# Substitutions in a minibinder against a HemS/ChuX domain protein

The target was a haemin-degrading HemS/ChuX domain-containing protein from Burkholderiales, and the binder was an 89-residue minibinder.

Target sequence: MLTAALPTSGQAAGANAAPLDTCLLLDVDRTQELLSLCAHEGHPLILSGKWVQQQCGLATLQGPISGCAWGQGQLTLHIGSASLSWHEQQVSRTEWRRWREPLGLRHGLRLLDAAQEVALHIGAPLRSPHCEGALWRAWMDWIADIPVSLTHRHTA

Starting binder sequence: GITITLEVIDDDDYQYFRVIASKDGKPVPYKSKMRIRNGFIKVPKDKKVESVSVKKERSSETGKKIYVVTINFKDDFPKIVEFPEEDFN

Structure prediction before any mutation:
């Protein structure tokens, strides 16, 4: 499913040279910005990884954020009746990922812990009948600073 | 100089205009402090966009230079969104 490769240190270099599978390193504050935006817009997420299993007893947790709190480096998310929490210091690196699945390209974030294991994977549910919704893809491009083609725009 | 253009992103009940900065015909990366929310302008799909303009002005609140994006609609008031110049430096 995911083709694992060691991440590159350069955001733009990985994105610009990227074939179908890409991994970039992001600043830690991009996760908070993305999650806050998802909460505000009611955009659904699919969460998985070590912390979802440990804290919620689930392989995946899906839905919109019903509540979130940030304070003193601590993040808490509520999705339905489930609760997921971590401290920013528990995240050793944040990876932006793009990969190919049978229905198309997917984008997501991976938060790795100190042991370099995936503590949290953050993605979006597929929209029928195609892969990701255009808004999720645009947000993912934005947080990774991936340059946008200039061929189809409203121009001032 | 910096040119601001907008990319249209259609979603269910809304369209968004993604703010794109270019210099010398090439896109420039957004600064890390630019918030994702400020880079997407949410517009209801049932509003017909007539024109979009971008001006550089000085903020009355901060005195600093800003980009002002005006989205004009047919038969409605315009939507105005501001971005500090430092978001693109």
């Amino acid at each position: 499913m995911l083709t694992a490769a060691l991440p590159t240190s350069g955001q733009a270099a990985g994105a610009n040279a990227a074939p179908l599978d890409t991994c970039l390193l992001l600043d830690v504050d991009r996760t908070q910005e993305l999650l806050s935006l998802c909460a505000h817009e009611g955009h659904p997420l699919i969460l998985s990884g070590k912390w979802v299993q440990q804290q919620c007893g689930l392989a995946t947790l899906q839905g919109p954020i019903s509540g979130c709190a940030w304070g003193q480096g601590q993040l808490t998310l509520h999705i339905g009746s489930a609760s997921l929490s971590w401290h920013e210091q528990q995240v050793s690196r944040t990876e932006w990922r793009r990969w190919r699945e049978p229905l198309g390209l997917r984008h997501g974030l991976r938060l790795l812990d100190a042991a370099q294991e995936v503590a949290l994977h953050i993605g979006a549910p597929l929209r029928s009948p195609h892969c990701e919704g255009a808004l999720w893809r645009a947000w993912m491009d934005w947080i990774a600073d991936i340059p946008v083609s200039l061929t189809h725009r409203h121009t001032a | 100089g910096i040119t601001i253009t907008l990319e249209v992103i259609d979603d269910d009940d809304y369209q968004y205009f993604r703010v794109i900065a270019s210099k010398d015909g090439k896109p420039v990366p957004y600064k890390s402090k630019m918030r994702i929310r400020n880079g997407f302008i949410k517009v209801p799909k049932d509003k017909k966009v007539e024109s979009v303009s971008v001006k550089k002005e000085r903020s009355s609140e901060t005195g600093k230079k800003i980009y002002v994006v005006t989205i004009n609609f047919k038969d409605d008031f315009p939507k105005i969104v501001e971005f500090p110049e430092e978001d693109f430096n």

The site comprised helical target residues between Asp29 and Glu41 and between Ala134 and Ile143, together with Arg127, Gly133 and the C-terminal stretch from Asp145 to Ala156. All structures and effects reported here were predicted by a structural model and have not been verified by experiment.

The starting design, which the model could not place reliably on the target, served as the first running best. Each mutant was made from the running best and compared with it.

## The binder's second and third strands and nearby loops

The first mutant changed binder Arg18 to Lys, Ser22 to Phe, Arg37 to Leu and Phe40 to Leu. The model suggested that these substitutions left affinity lower than before. Neither design had a dependable placement, so contacts could not explain the loss.

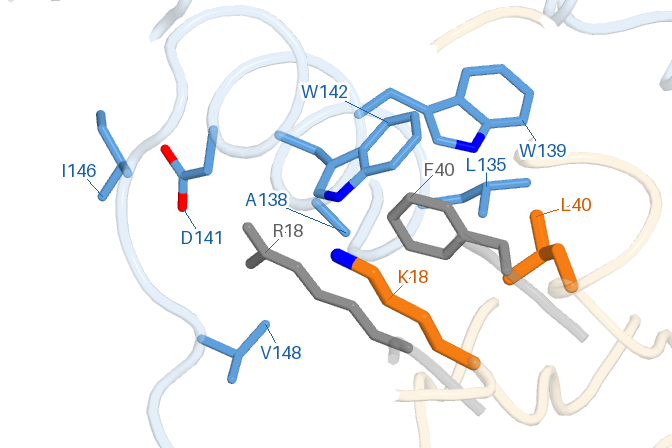
Arg18 to Lys and Phe40 to Leu near target Ala138, Trp139, Trp142 and Val148, with old side chains in gray, new ones in orange and target residues in blue. Each close-up shows one of several predicted models, with close polar atoms joined by dashes; only those that persist from model to model count as bonds in the text.

Changing Arg18 to Tyr, Tyr30 to Ala, Ile36 to Leu and Phe40 to Pro was predicted to make the binder stick less tightly. Its position remained uncertain. Proline lacks the backbone NH used in strand pairing and may have suited position 40 poorly, but its effect was not isolated.

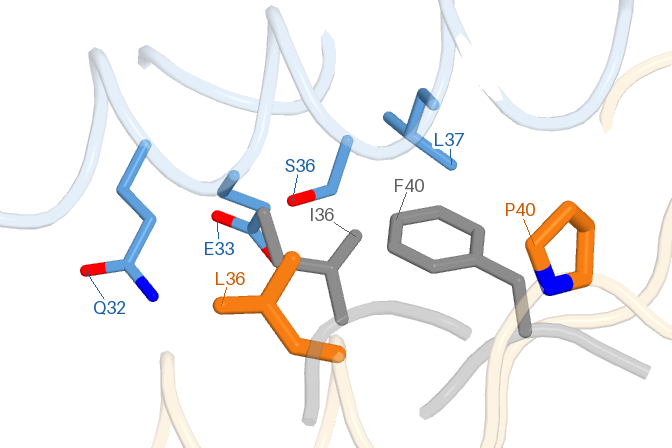
Ile36 to Leu and Phe40 to Pro near target Gln32, Glu33, Ser36 and Leu37, with the old binder laid onto the new pose.

With binder Arg18 to Leu alone, the computed association was weaker than in the running best. This removed a positive charge from the second strand, but there was again no reliable complex to interpret.

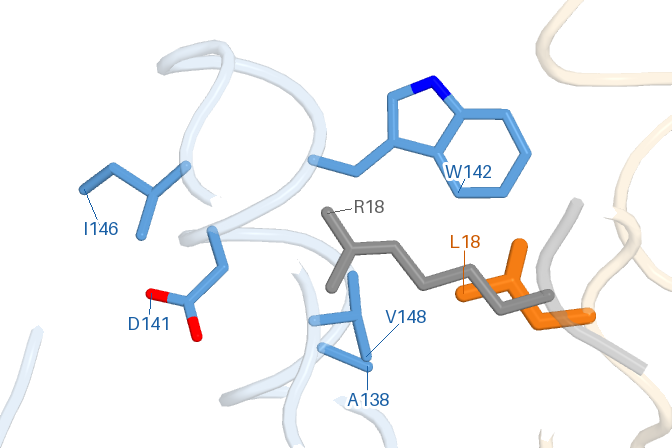
Arg18 to Leu near target Asp141, Trp142 and Val148.

The next mutant combined binder Phe17 to His, Arg18 to Gln, Gly25 to Ala and Phe40 to Arg, and its modelled affinity was lower than before. Two aromatic strand residues became more polar, though no trustworthy contacts pointed to a cause. The starting design remained the running best.

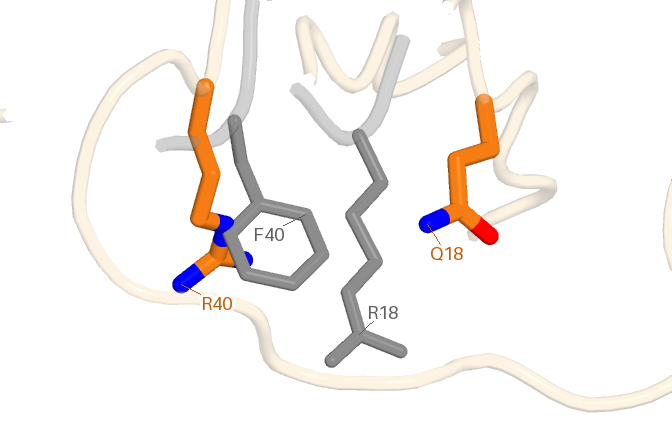
Phe40 to Arg and Arg18 to Gln, with the old binder laid onto the new pose and no target residue close enough to draw.

Pro27 to Gln, in a binder loop, was predicted to make the binder stick more tightly. The complex now took a defined arrangement, in which Gln27 lay against target Pro147 and Val148 and hydrogen-bonded to the Val148 backbone. Unlike proline, glutamine can donate hydrogen bonds, which may have helped to locate the loop, as may its freer backbone. The substitution was carried forward.

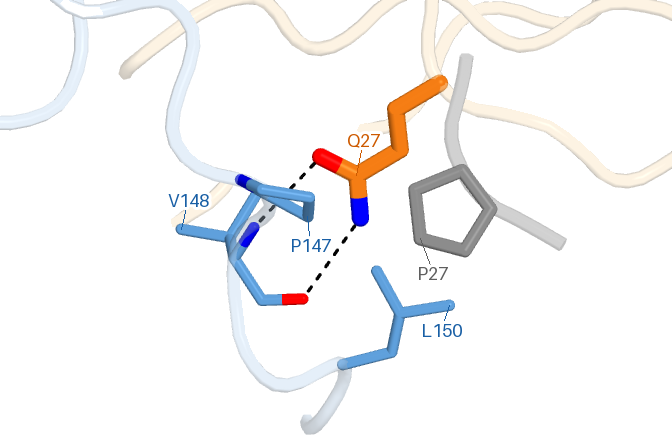
Pro27 to Gln near target Pro147, Val148 and Leu150.

When binder Arg18 to Leu was repeated on this background, predicted binding was far weaker than in the running best. Arg18 had rested against target Val148, and without it the binder lost its defined placement. Leucine is hydrophobic but shorter and uncharged, so arginine's reach or charge probably mattered.

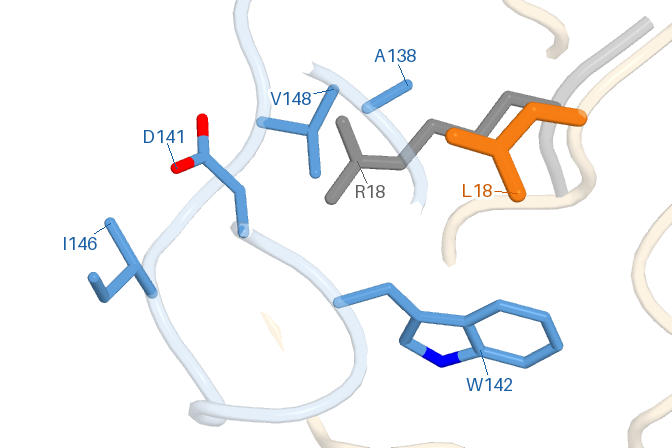
Arg18 to Leu near target Ala138, Asp141, Trp142, Ile146 and Val148.

## The surface around target Glu33 and Trp142

The model suggested that binder Ser32 to Gly left affinity about where it was. The loop serine had only grazed target Asp29 and Glu33, and glycine made no consistent contact, so little appeared to depend on this side chain. Ser32 was retained.

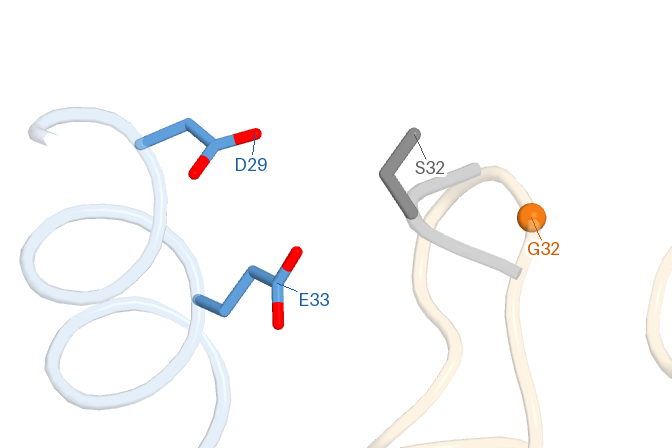
Ser32 to Gly near target Asp29 and Glu33.

Together, Gln27 to Val, Tyr30 to Phe, Phe40 to Tyr and Val52 to Tyr were predicted to make the binder hold far less tightly. It could no longer be placed with confidence. Previously, binder Tyr30 had touched target Trp142, Phe40 had nestled against target Ala138, Trp139 and Trp142, and Val52 had brushed target His154. Losing the Gln27 amide or adding a hydroxyl at a hydrophobic patch could each have contributed, but the substitutions were not separated.

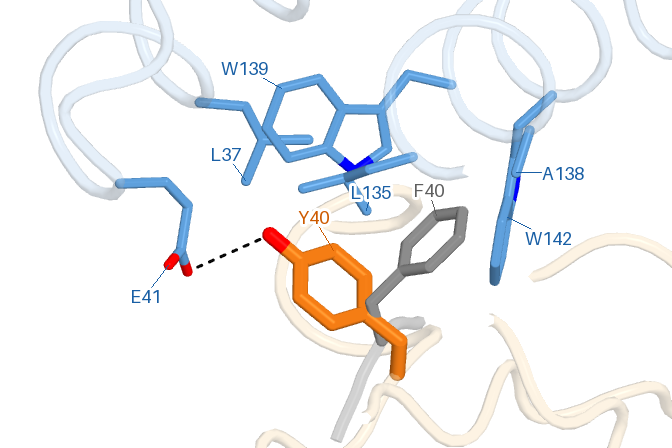
Phe40 to Tyr near target Leu37, Ala138, Trp139 and Trp142.

In the mutant with binder Ile20 to Leu, Tyr30 to Met, Ser32 to Ala and Arg37 to Gln, computed binding was weaker than in the running best. Leu20 kept the contact with target Val148, and Ala32 stayed marginal. However, Met30 gave up target Trp142 and Gln37 gave up target His40. These losses may have outweighed gains elsewhere, including a salt bridge from binder Asp13 to target Arg127.

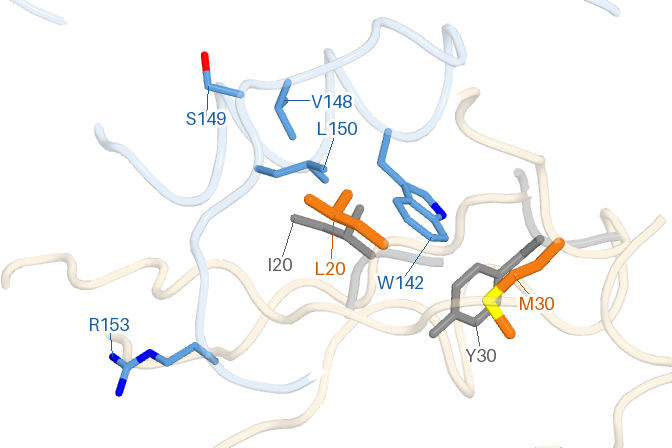
Ile20 to Leu and Tyr30 to Met near target Trp142, Val148 and Arg153.

Binder Phe40 to Ile left modelled affinity lower than before. Isoleucine kept contact with target Trp142 but lost Ala138 and Trp139. The binder shifted, gaining a salt bridge from its Glu7 to target Arg153 while losing the hydrogen bond from its Gln27 to target Val148. The smaller, branched side chain probably could not fill the space occupied by the ring, and Phe40 was retained.

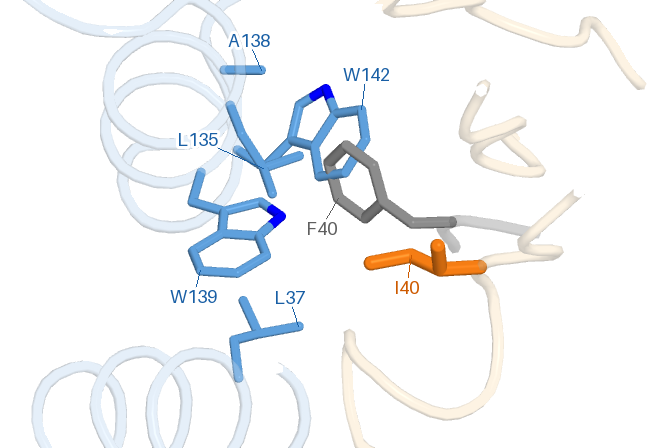
Phe40 to Ile near target Ala138, Trp139 and Trp142.

## The binder's strands along the target's tail and helices

Leu6 to Tyr, in the binder's first strand, was predicted to make it stick far more tightly. Leucine had only skimmed target His152, Arg153 and His154. Tyrosine lay against target His154 and Ala156 and formed a backbone-to-backbone hydrogen bond with His154, suggesting that the broad ring helped to settle the tail beside the strand. Binder Glu7 also gained a salt bridge to target Arg137, and binder Ser22 and Gln27 gained hydrogen bonds to target Arg153. This mutant became the running best.

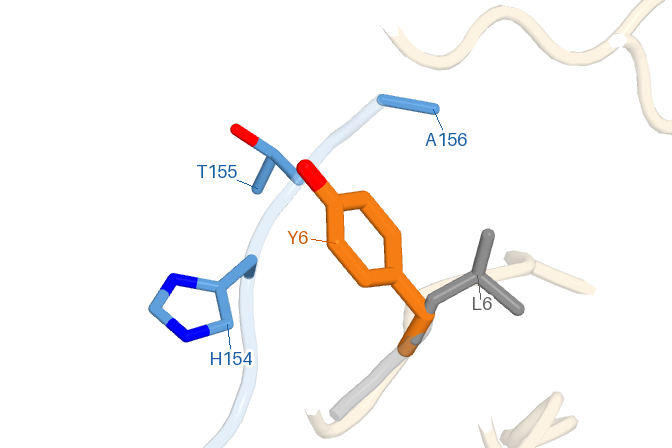
Leu6 to Tyr near target His154, Thr155 and Ala156.

With binder Phe40 to Ile repeated alongside Tyr6, predicted binding was far weaker than in the running best. Contacts with target Ala138 and Trp139 again disappeared, as did the salt bridge from binder Glu7 to target Arg137. The improved first strand apparently could not compensate for an underfilled hydrophobic patch.

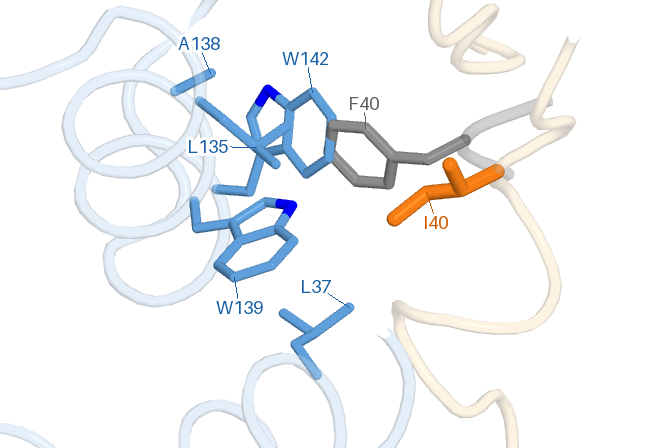
Phe40 to Ile near target Leu37, Leu135, Ala138, Trp139 and Trp142.

The model suggested that Tyr16 to Phe, in the binder's second strand, left affinity essentially unchanged. Removing the hydroxyl cost a hydrogen bond to target Glu41, but the ring still met target Leu135 and now leaned on Glu41. The hydrogen bond therefore seemed dispensable, although Tyr16 was kept.

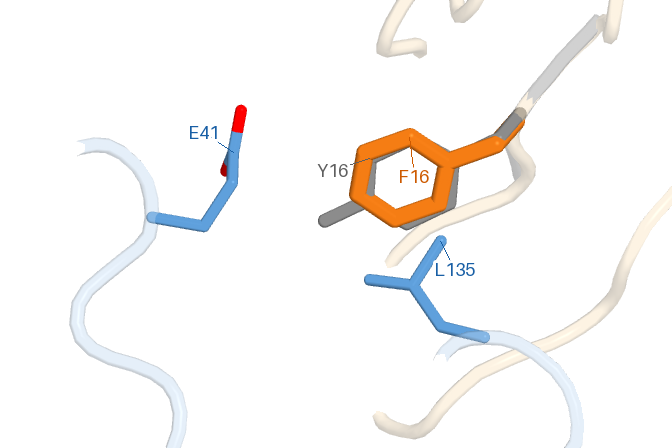
Tyr16 to Phe near target Glu41 and Leu135.

## The binder's loops and first strand

Asp11 to Glu, Lys31 to His, Arg37 to Phe and Gly39 to Ala, all in binder loops, were together predicted to tighten binding. Like aspartate, Glu11 formed a salt bridge with target Arg127 and hydrogen-bonded to the backbone of target Ala134 and Leu135. Lys31 had made no lasting contact, whereas His31 fitted against target Arg30, Glu33, Trp142 and Ile143 and hydrogen-bonded to Glu33 and Asp145. Phe37 extended the contact at target His40 to Ser36 and Leu37, and Ala39 reached target Trp142, which glycine had not.

Broader coverage of the helices plausibly outweighed the loss of the hydrogen bonds to target Arg153, though no single substitution could be credited. All four were carried forward.

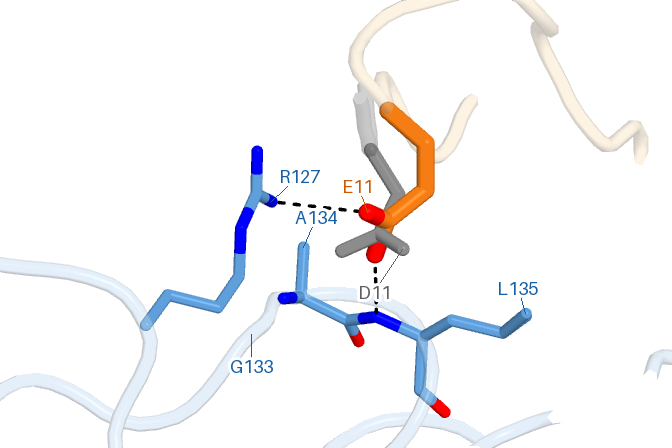
Asp11 to Glu near target Arg127, Gly133, Ala134 and Leu135.

In the mutant with binder Tyr6 to Leu, Ile9 to Val, Phe37 to Pro and Ala39 to Pro, the computed association was weaker than in the running best. The binder shifted, position 6 lost target His154 and Ala156, and the shorter Val9 lost target Leu135. Both prolines touched target Trp142 and Pro37 also met Glu33, but position 37 no longer covered target Ser36, Leu37 and His40. Any of these changes could have contributed, and none was kept.

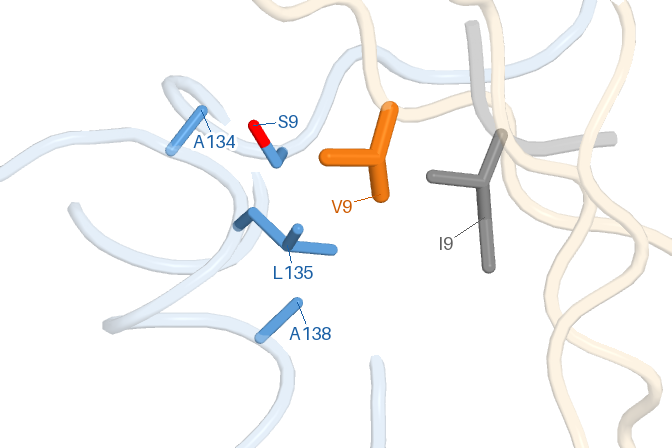
Ile9 to Val near target Ser9, Ala134, Leu135 and Ala138.

## The whole interface

The best design overall carried Leu6 to Tyr, Asp11 to Glu, Pro27 to Gln, Lys31 to His, Arg37 to Phe and Gly39 to Ala. Its interface was modelled with confidence, and its predicted binding was far stronger than that of the start.

Final binder sequence: GITITYEVIDEDDYQYFRVIASKDGKQVPYHSKMRIFNAFIKVPKDKKVESVSVKKERSSETGKKIYVVTINFKDDFPKIVEFPEEDFN

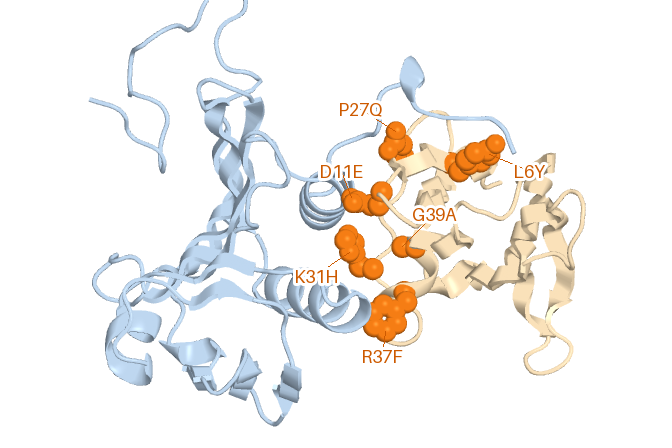
The final complex, with the target in pale blue, the binder in pale orange and side chains that differ from the start as orange spheres.

The predictions favored a binder that engaged both the target's helices and its C-terminal tail. Single substitutions gave the clearest support to four binder residues: aromatic Phe40 on the patch around target Trp139 and Trp142, aromatic Tyr6 beside target His154, hydrogen-bonding Gln27 at the backbone of target Val148, and long, charged Arg18 against that same valine.

As a group, the predictions also favored an acidic residue at binder position 11 facing target Arg127, a polar ring at 31, a hydrophobic ring at 37 and a small methyl group at 39. The binder's Ser32 side chain and Tyr16 hydroxyl appeared to matter little. The predictions argued against leucine at 18 and isoleucine at 40 and, less certainly, against combinations that introduced proline at 37, 39 or 40 or gave up contacts with target Trp142 and His40.